# Minibinder changes against a PAAR motif-containing protein

The target is a PAAR motif-containing protein from Pseudomonadota.

Target sequence: MSYGIAVKALDRAGGPHRAGGQDFFAVDGAPVVLLGDRIVPHCPVPHANPVMVEGSTWMTLNGIPVCRAGHHASCTHPSIGRSWFLIPD

Starting minibinder: MKLFKLELIVKAPLSKSSDEFEDLNASMYYEASDEEAERKARVFRENGENLKRRRGRVRFRVVLEELN

Predicted complex (target, then binder):
């Protein structure tokens, strides 16, 4: 089964993936989301920020797994991903 | 370990039936052995071929370049 890779700016996991981060892997001009990356808070919780908590075992960037459609944030929302650029897990 | 740049550059219709086209791309800079570099390049090529199968009338190329 193949899943669309998740990118910042264009994809969401309940809320937008927080901008910034790495410049080494991009799809459609947007950086790929990595395990542990922050999501813009989508409810006001003063001491908690949601982060990606699942990532690919197949593809890493500098040892950090990339994220794809269906990988969850700590707030339990799954991310969406690119409809055209797919990875196997 | 060597540093590579890998690119997939695509021109594709918006859908099978559309006459409108879009530019799509993916790029990656990474350290890898030659074997790992080729493995990632195959994934990029597969994405181009899969897109061609899904939408038709796709042109794409994959470029793998060693940077050091």
């Amino acid at each position: 089964m193949s899943y669309g890779i998740a990118v910042k700016a264009l994809d969401r996991a309940g809320g937008p993936h927080r901008a910034g981060g790495q410049d080494f892997f991009a799809v459609d001009g947007a950086p790929v989301v990595l395990l542990g990356d922050r999501i813009v808070p989508h409810c006001p919780v003063p001491h908690a920020n949601p982060v990606m908590v699942e990532g690919s075992t197949w593809m890493t960037l500098n040892g950090i797994p990339v994220c794809r459609a269906g990988h969850h944030a700590s707030c339990t929302h799954p991310s969406i991903g690119r409809s055209w650029f797919l990875i196997p897990d | 370990m060597k540093l590579f740049k890998l690119e997939l550059i695509v021109k594709a219709p918006l859908s099978k039936s559309s006459d409108e086209f879009e530019d799509l791309n993916a790029s990656m800079y990474y350290e890898a052995s030659d074997e790992e570099a080729e493995r990632k390049a195959r994934v990029f090529r597969e994405n181009g071929e899969n897109l061609k199968r899904r939408r038709g009338r796709v042109r794409f190329r994959v470029v793998l370049e060693e940077l050091n």

All structures and binding effects here are computed, not measured, and may be mistaken.

## The helix and strands around target Trp84

The first candidate is R55E, at a binder helix arginine that only grazes target Trp84. Predicted affinity class for R55E: severely compromised relative to the starting design, the initial baseline. No reliable pose emerges. So slight a contact does not explain the loss, though the charge reversal may matter.

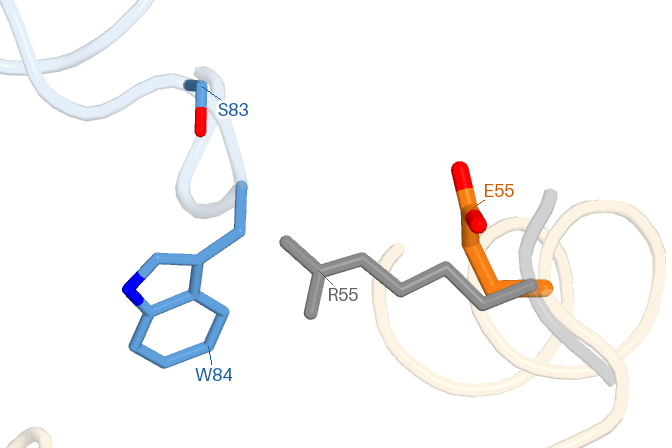
R55E overlaid on the baseline pose near target Ser83 and Trp84, with the old side chain gray, the new one orange and target residues blue. The close-ups each come from a single predicted structure, whose polar contacts are dashed; the text counts only contacts that most of the models share.

L8I/S27A changes first-strand Leu8, which rests on target Trp84 and Phe85, and second-strand Ser27, whose backbone hydrogen-bonds to that of target Ala26. In silico, affinity declines sharply from the baseline. The binder cannot be placed with confidence. Alanine can make the same backbone bond, which casts suspicion on isoleucine's branching, but neither change is isolated.

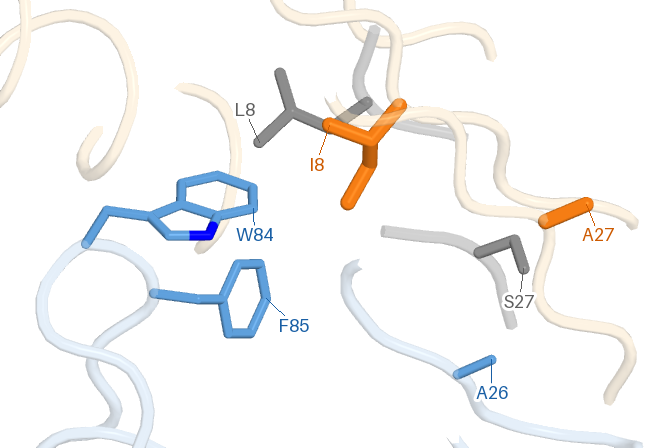
L8I/S27A overlaid on the baseline pose, with target Ala26, Trp84 and Phe85.

L24F/L51P replaces two binder leucines, in the second strand and helix respectively, that both lie against target Trp84. With these changes, predicted affinity falls steeply. No dependable pose remains. Phenylalanine could crowd the site and proline could distort the helix.

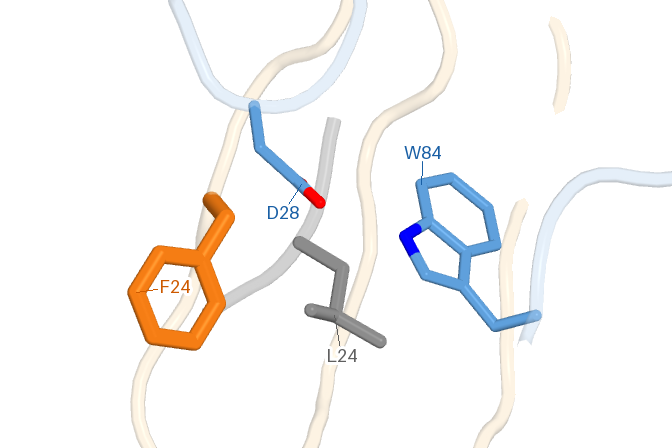
L24F overlaid on the baseline pose, with target Asp28 and Trp84.

## The second strand and helix along target Asp23 to Ala26 and Trp84 to Leu86

S27R/Y30V changes binder Ser27, backbone-paired with target Ala26, and binder Tyr30, which has no lasting target contact. Predicted affinity class: greatly improved. Arg27 keeps the pairing, hydrogen-bonds to the backbone of target Asp23 and Phe24, and forms a salt bridge with Asp23; Val30 stays unengaged. Arginine's reach and positive charge plausibly suit this acidic spot, although Val30 may contribute through its preference for strands. This candidate becomes the baseline.

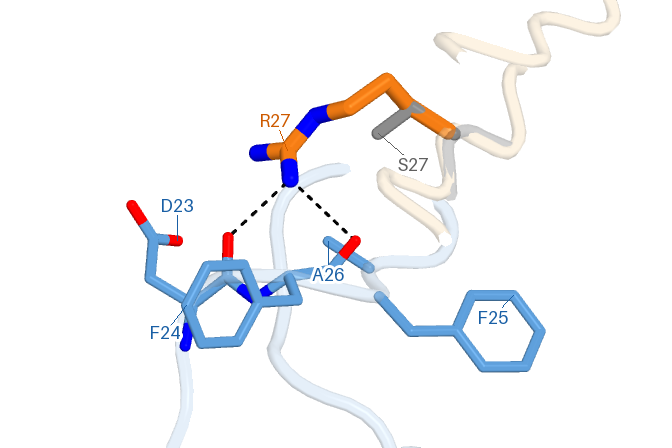
S27R with target Asp23, Phe24, Phe25 and Ala26.

A26E puts an acid in place of the binder's second-strand alanine, which sits against target Phe85. In silico, affinity drops far below the baseline. The binder docks differently, with Glu26 against target Phe25 and Leu61. A long, charged side chain probably fits poorly where a methyl group meets an aromatic ring.

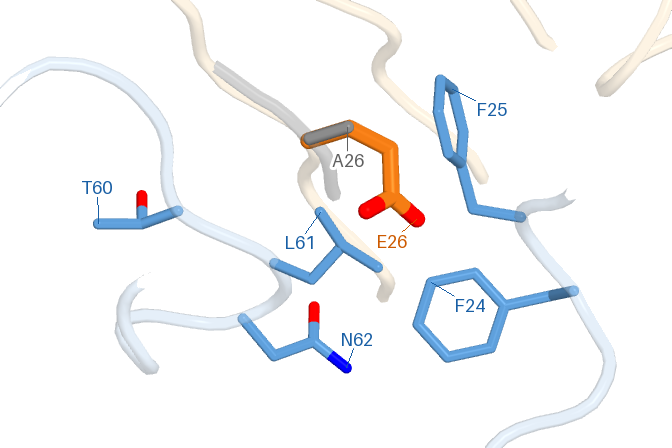
A26E with target Phe24, Phe25, Thr60, Leu61 and Asn62, the baseline binder superposed on the new pose.

L51P, now alone, removes the helix leucine that touches target Trp84. With this change, predicted affinity holds about steady, and the baseline stays. The pose is different, and Pro51 has no stable target contact. The leucine seems dispensable here, hinting that L24F drives the earlier L24F/L51P loss, although the baseline has since changed.

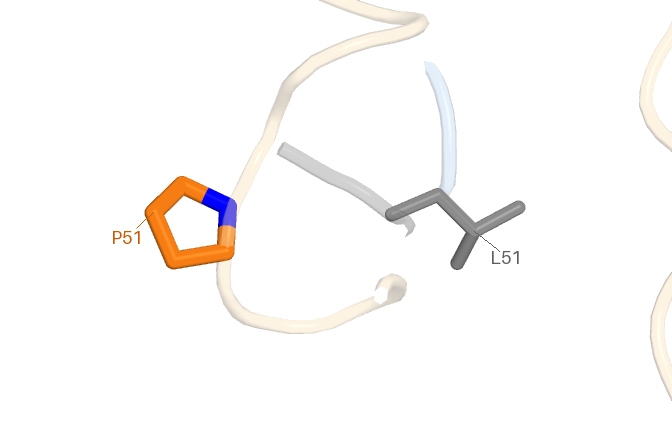
L51P, the baseline binder superposed on the new pose, with no target residue near enough to draw.

M28Q/N47F alters strand and helix together. Binder Met28 contacts target Phe25 and Met59, while binder Asn47 lies against target Phe85 and Leu86 and hydrogen-bonds to the Leu86 backbone. Predicted affinity class: severely compromised. The placement becomes uncertain. Phenylalanine cannot replace the amide's hydrogen bond, which is one possible cause, but the glutamine may share responsibility.

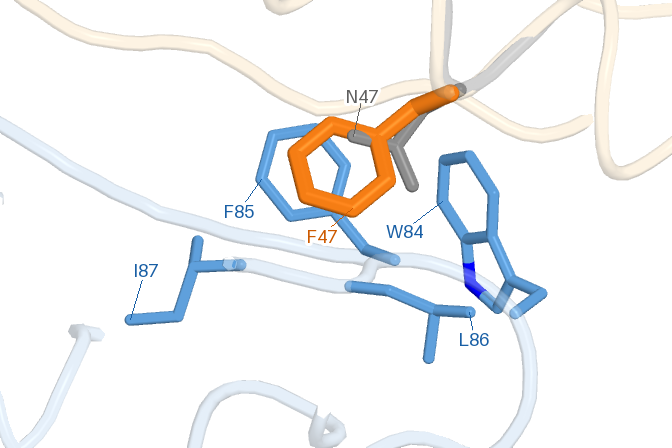
N47F overlaid on the baseline pose, with target Trp84, Phe85, Leu86 and Ile87.

M28E turns that same methionine, on target Phe25 and Met59, into an acid. In silico, affinity improves over the baseline. The pose shifts, and Glu28 has no persistent target partner, so the contacts do not explain the gain. The change is carried forward, making S27R/M28E/Y30V the baseline. Many earlier contacts, including those of binder Arg27, are no longer steady in this design.

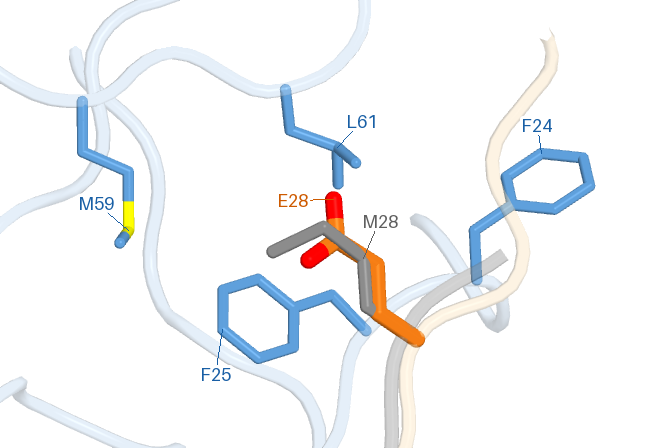
M28E with target Phe24, Phe25, Met59 and Leu61.

## The binder face near target Phe25 and Phe85

A26R lengthens binder Ala26, which now lacks a steady target contact. With arginine there, predicted affinity falls steeply. No trustworthy pose is found. Since both charges fare badly at this position, size is the likelier problem.

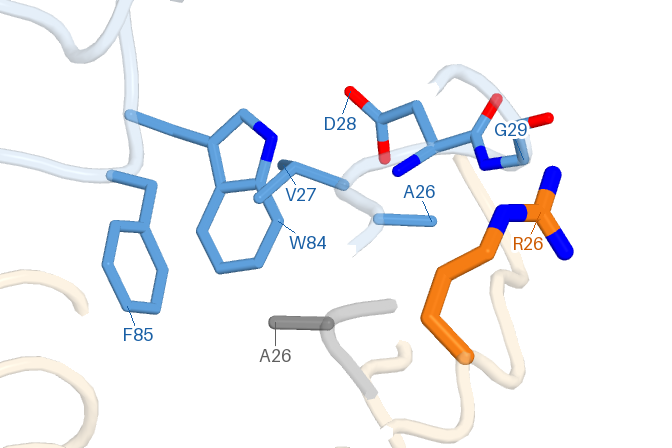
A26R overlaid on the baseline pose, with target Ala26 to Gly29, Trp84 and Phe85.

L8F/L24V enlarges one binder strand leucine and shrinks another, neither now in regular contact with the target. Predicted affinity class: severely compromised. The candidate has no convincing placement. These leucines may support the binder's own packing, but their effects cannot be separated here.

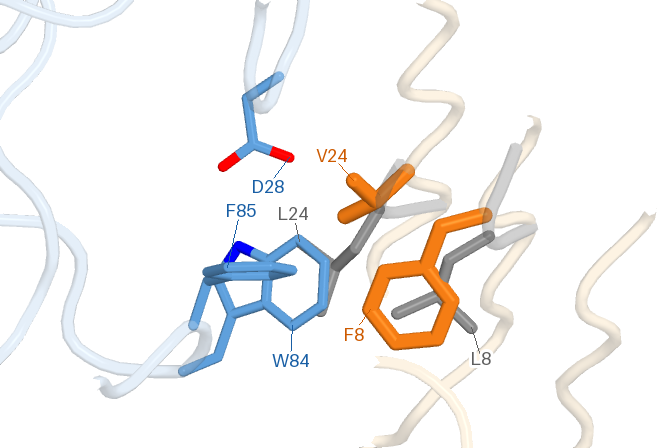
L8F/L24V overlaid on the baseline pose, with target Asp28, Trp84 and Phe85.

F44I replaces the binder helix phenylalanine that rests on target Phe25. In silico, affinity declines sharply from the baseline. The pose is no longer reliable. Isoleucine is also hydrophobic, so the loss suggests that the broad, flat ring is what suits target Phe25.

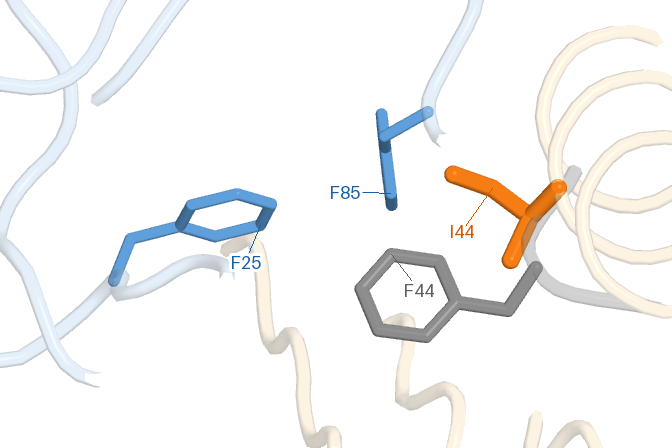
F44I with target Phe25 and Phe85.

L24I/N47S changes a strand leucine and a helix asparagine, both without lasting target contacts in the baseline. With this pair, predicted affinity falls. Binder Ile24 meets target Phe24, Ser47 touches target Phe25 and hydrogen-bonds to the backbone of target Ala26, and binder Val43 also reaches Phe25. The added contacts do not account for the decline, and neither change can be singled out.

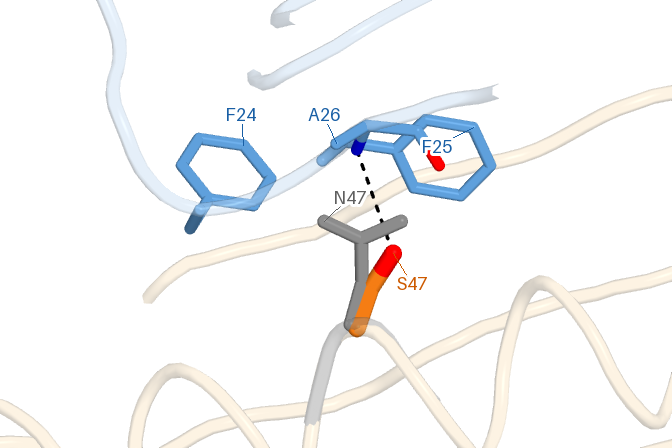
N47S with target Phe24, Phe25 and Ala26, the baseline binder superposed on the new pose.

## Binder positions 25 to 27 in the second strand

R27K swaps the binder arginine, currently without a steady target partner, for another cation. Predicted affinity class: essentially unaltered. Lys27 makes a backbone-to-backbone hydrogen bond with target Thr60. Arginine's guanidinium group appears unnecessary in this setting, but lysine offers no clear gain, and Arg27 stays.

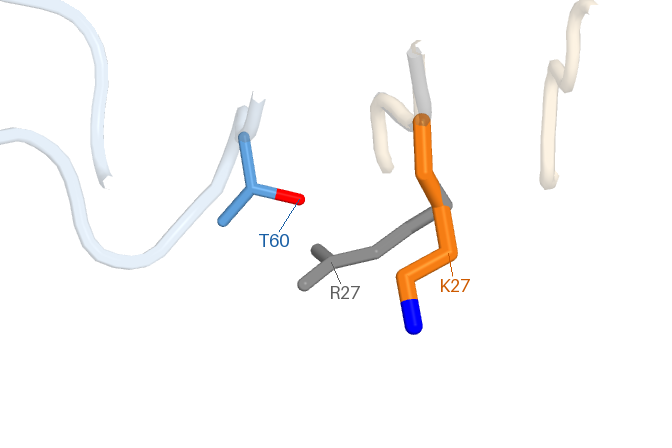
R27K with target Thr60, the baseline binder superposed on the new pose.

N25D changes binder Asn25, which hydrogen-bonds to target Asp28 in the starting design but has no stable contact in the baseline. In silico, affinity is on par with the baseline. Asp25 is likewise unengaged, and its similar shape probably leaves the strand intact. The change is not kept.

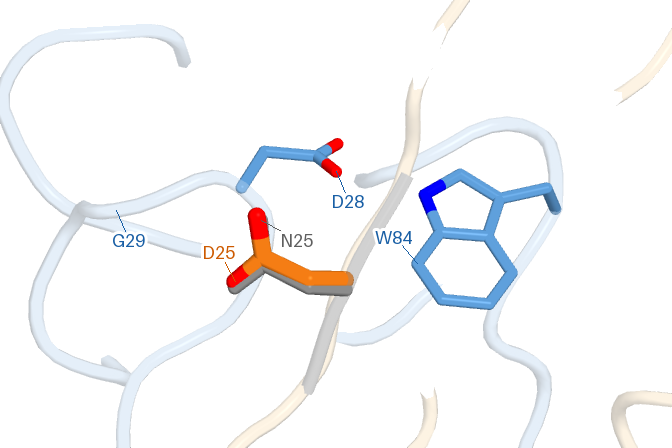
N25D with target Asp28, Gly29 and Trp84.

A26F places a ring at binder Ala26, which has no regular target contact. With this change, predicted affinity falls steeply. Phe26 lies against target Phe25, Met59, Thr60, Leu61 and Val66, and binder Arg27 gains a hydrogen bond to Thr60. As with glutamate and arginine, bulk probably disrupts the arrangement that alanine permits, and the new packing does not compensate.

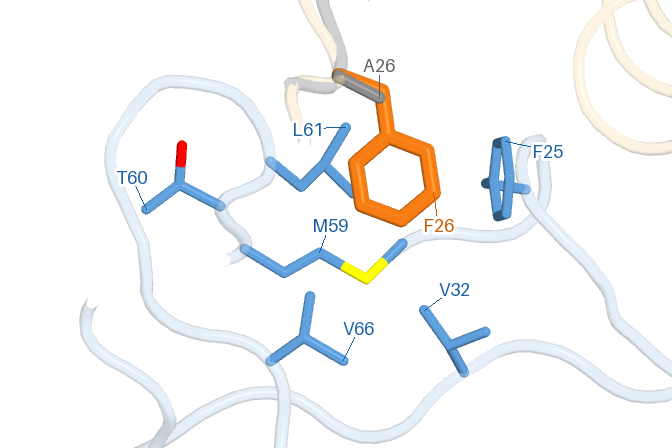
A26F with target Phe25, Val32, Met59, Thr60, Leu61 and Val66, the baseline binder superposed on the new pose.

N25P/R27K changes two binder strand residues that lack persistent target partners. Predicted affinity class: compromised. Pro25 touches target Asn62 and shares a backbone hydrogen bond with it, while Lys27 again pairs with the backbone of target Thr60. Because R27K alone is about neutral, proline is the likely cause, perhaps through its restricted backbone and missing amide hydrogen.

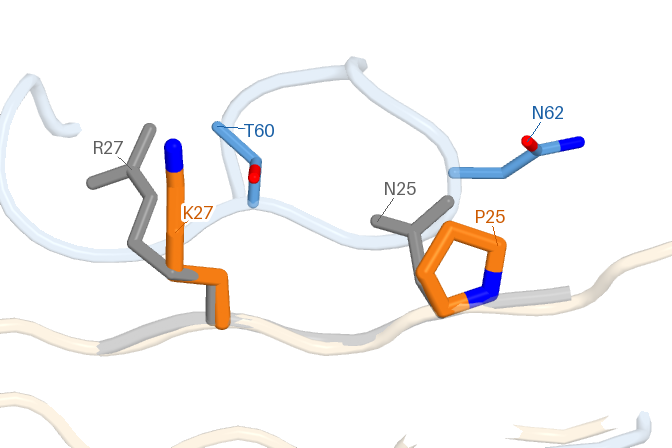
N25P/R27K with target Thr60 and Asn62, the baseline binder superposed on the new pose.

## The binder's strand leucines and helix Arg54

L8R puts a charge at binder Leu8, which makes no steady target contact in the baseline. In silico, affinity drops far below the baseline. No reliable pose results. Together with the paired changes containing L8I and L8F, this suggests that leucine's shape and hydrophobicity help hold the binding face together.

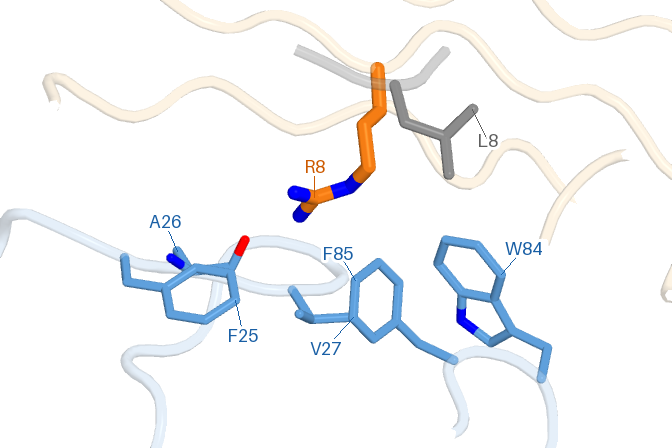
L8R overlaid on the baseline pose, with target Phe25, Ala26, Val27, Trp84 and Phe85.

L24I/R54E changes binder Leu24 and reverses the charge of helix Arg54. Neither has a lasting target contact now, though both engage target Trp84 in the starting design. With this pair, predicted affinity falls steeply, and the binder cannot be placed with confidence. The loss exceeds that of L24I/N47S, which hints at a cost from Glu54 without isolating it.

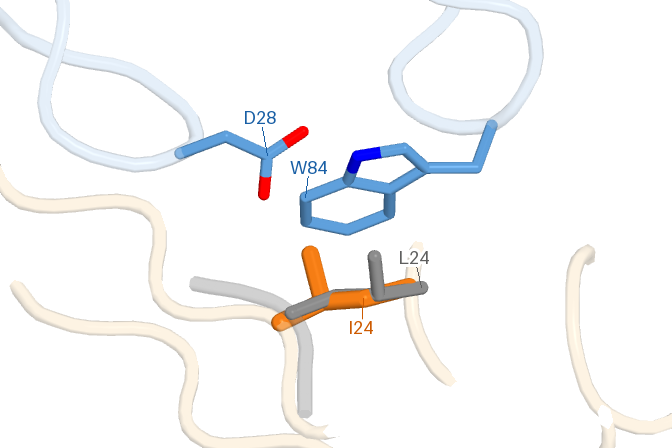
L24I overlaid on the baseline pose, with target Asp28 and Trp84.

## The whole interface

The best design overall is S27R/M28E/Y30V, predicted to bind far better than the starting design.

Final sequence: MKLFKLELIVKAPLSKSSDEFEDLNAREYVEASDEEAERKARVFRENGENLKRRRGRVRFRVVLEELN

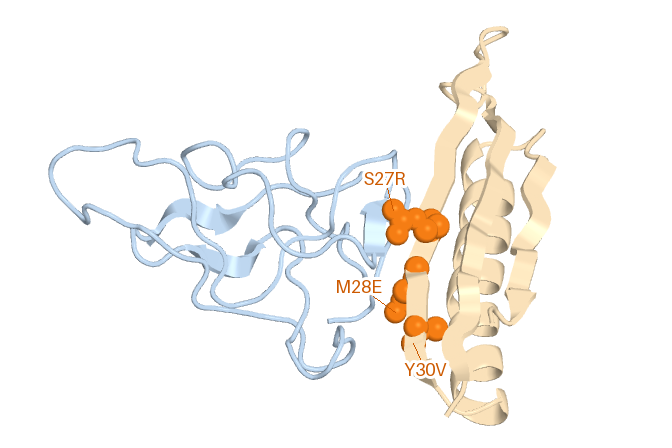
The final complex, with the target pale blue, the binder pale orange and side chains that differ from the start as orange spheres.

The final interface is modelled with confidence, at a site that includes target Phe25 in a strand and Phe85 in a loop. Its persistent contact is binder Phe44 against Phe25, and the predictions favor that aromatic ring over isoleucine.

On the binder's second strand, they favor a small alanine at 26, arginine or lysine at 27, and glutamate over methionine at 28. Val30 belongs to the favored set but is never tested alone, and position 25 accepts asparagine or aspartate. The predictions also favor keeping Leu8 and, on evidence from paired changes only, Leu24, Asn47 and Arg54.

They argue against bulk at binder position 26, arginine at 8, probably proline at 25, and possibly acids in place of the helix arginines, with R55E tested only on the starting design. A residue without steady target contacts can still matter, and added contacts need not raise predicted affinity.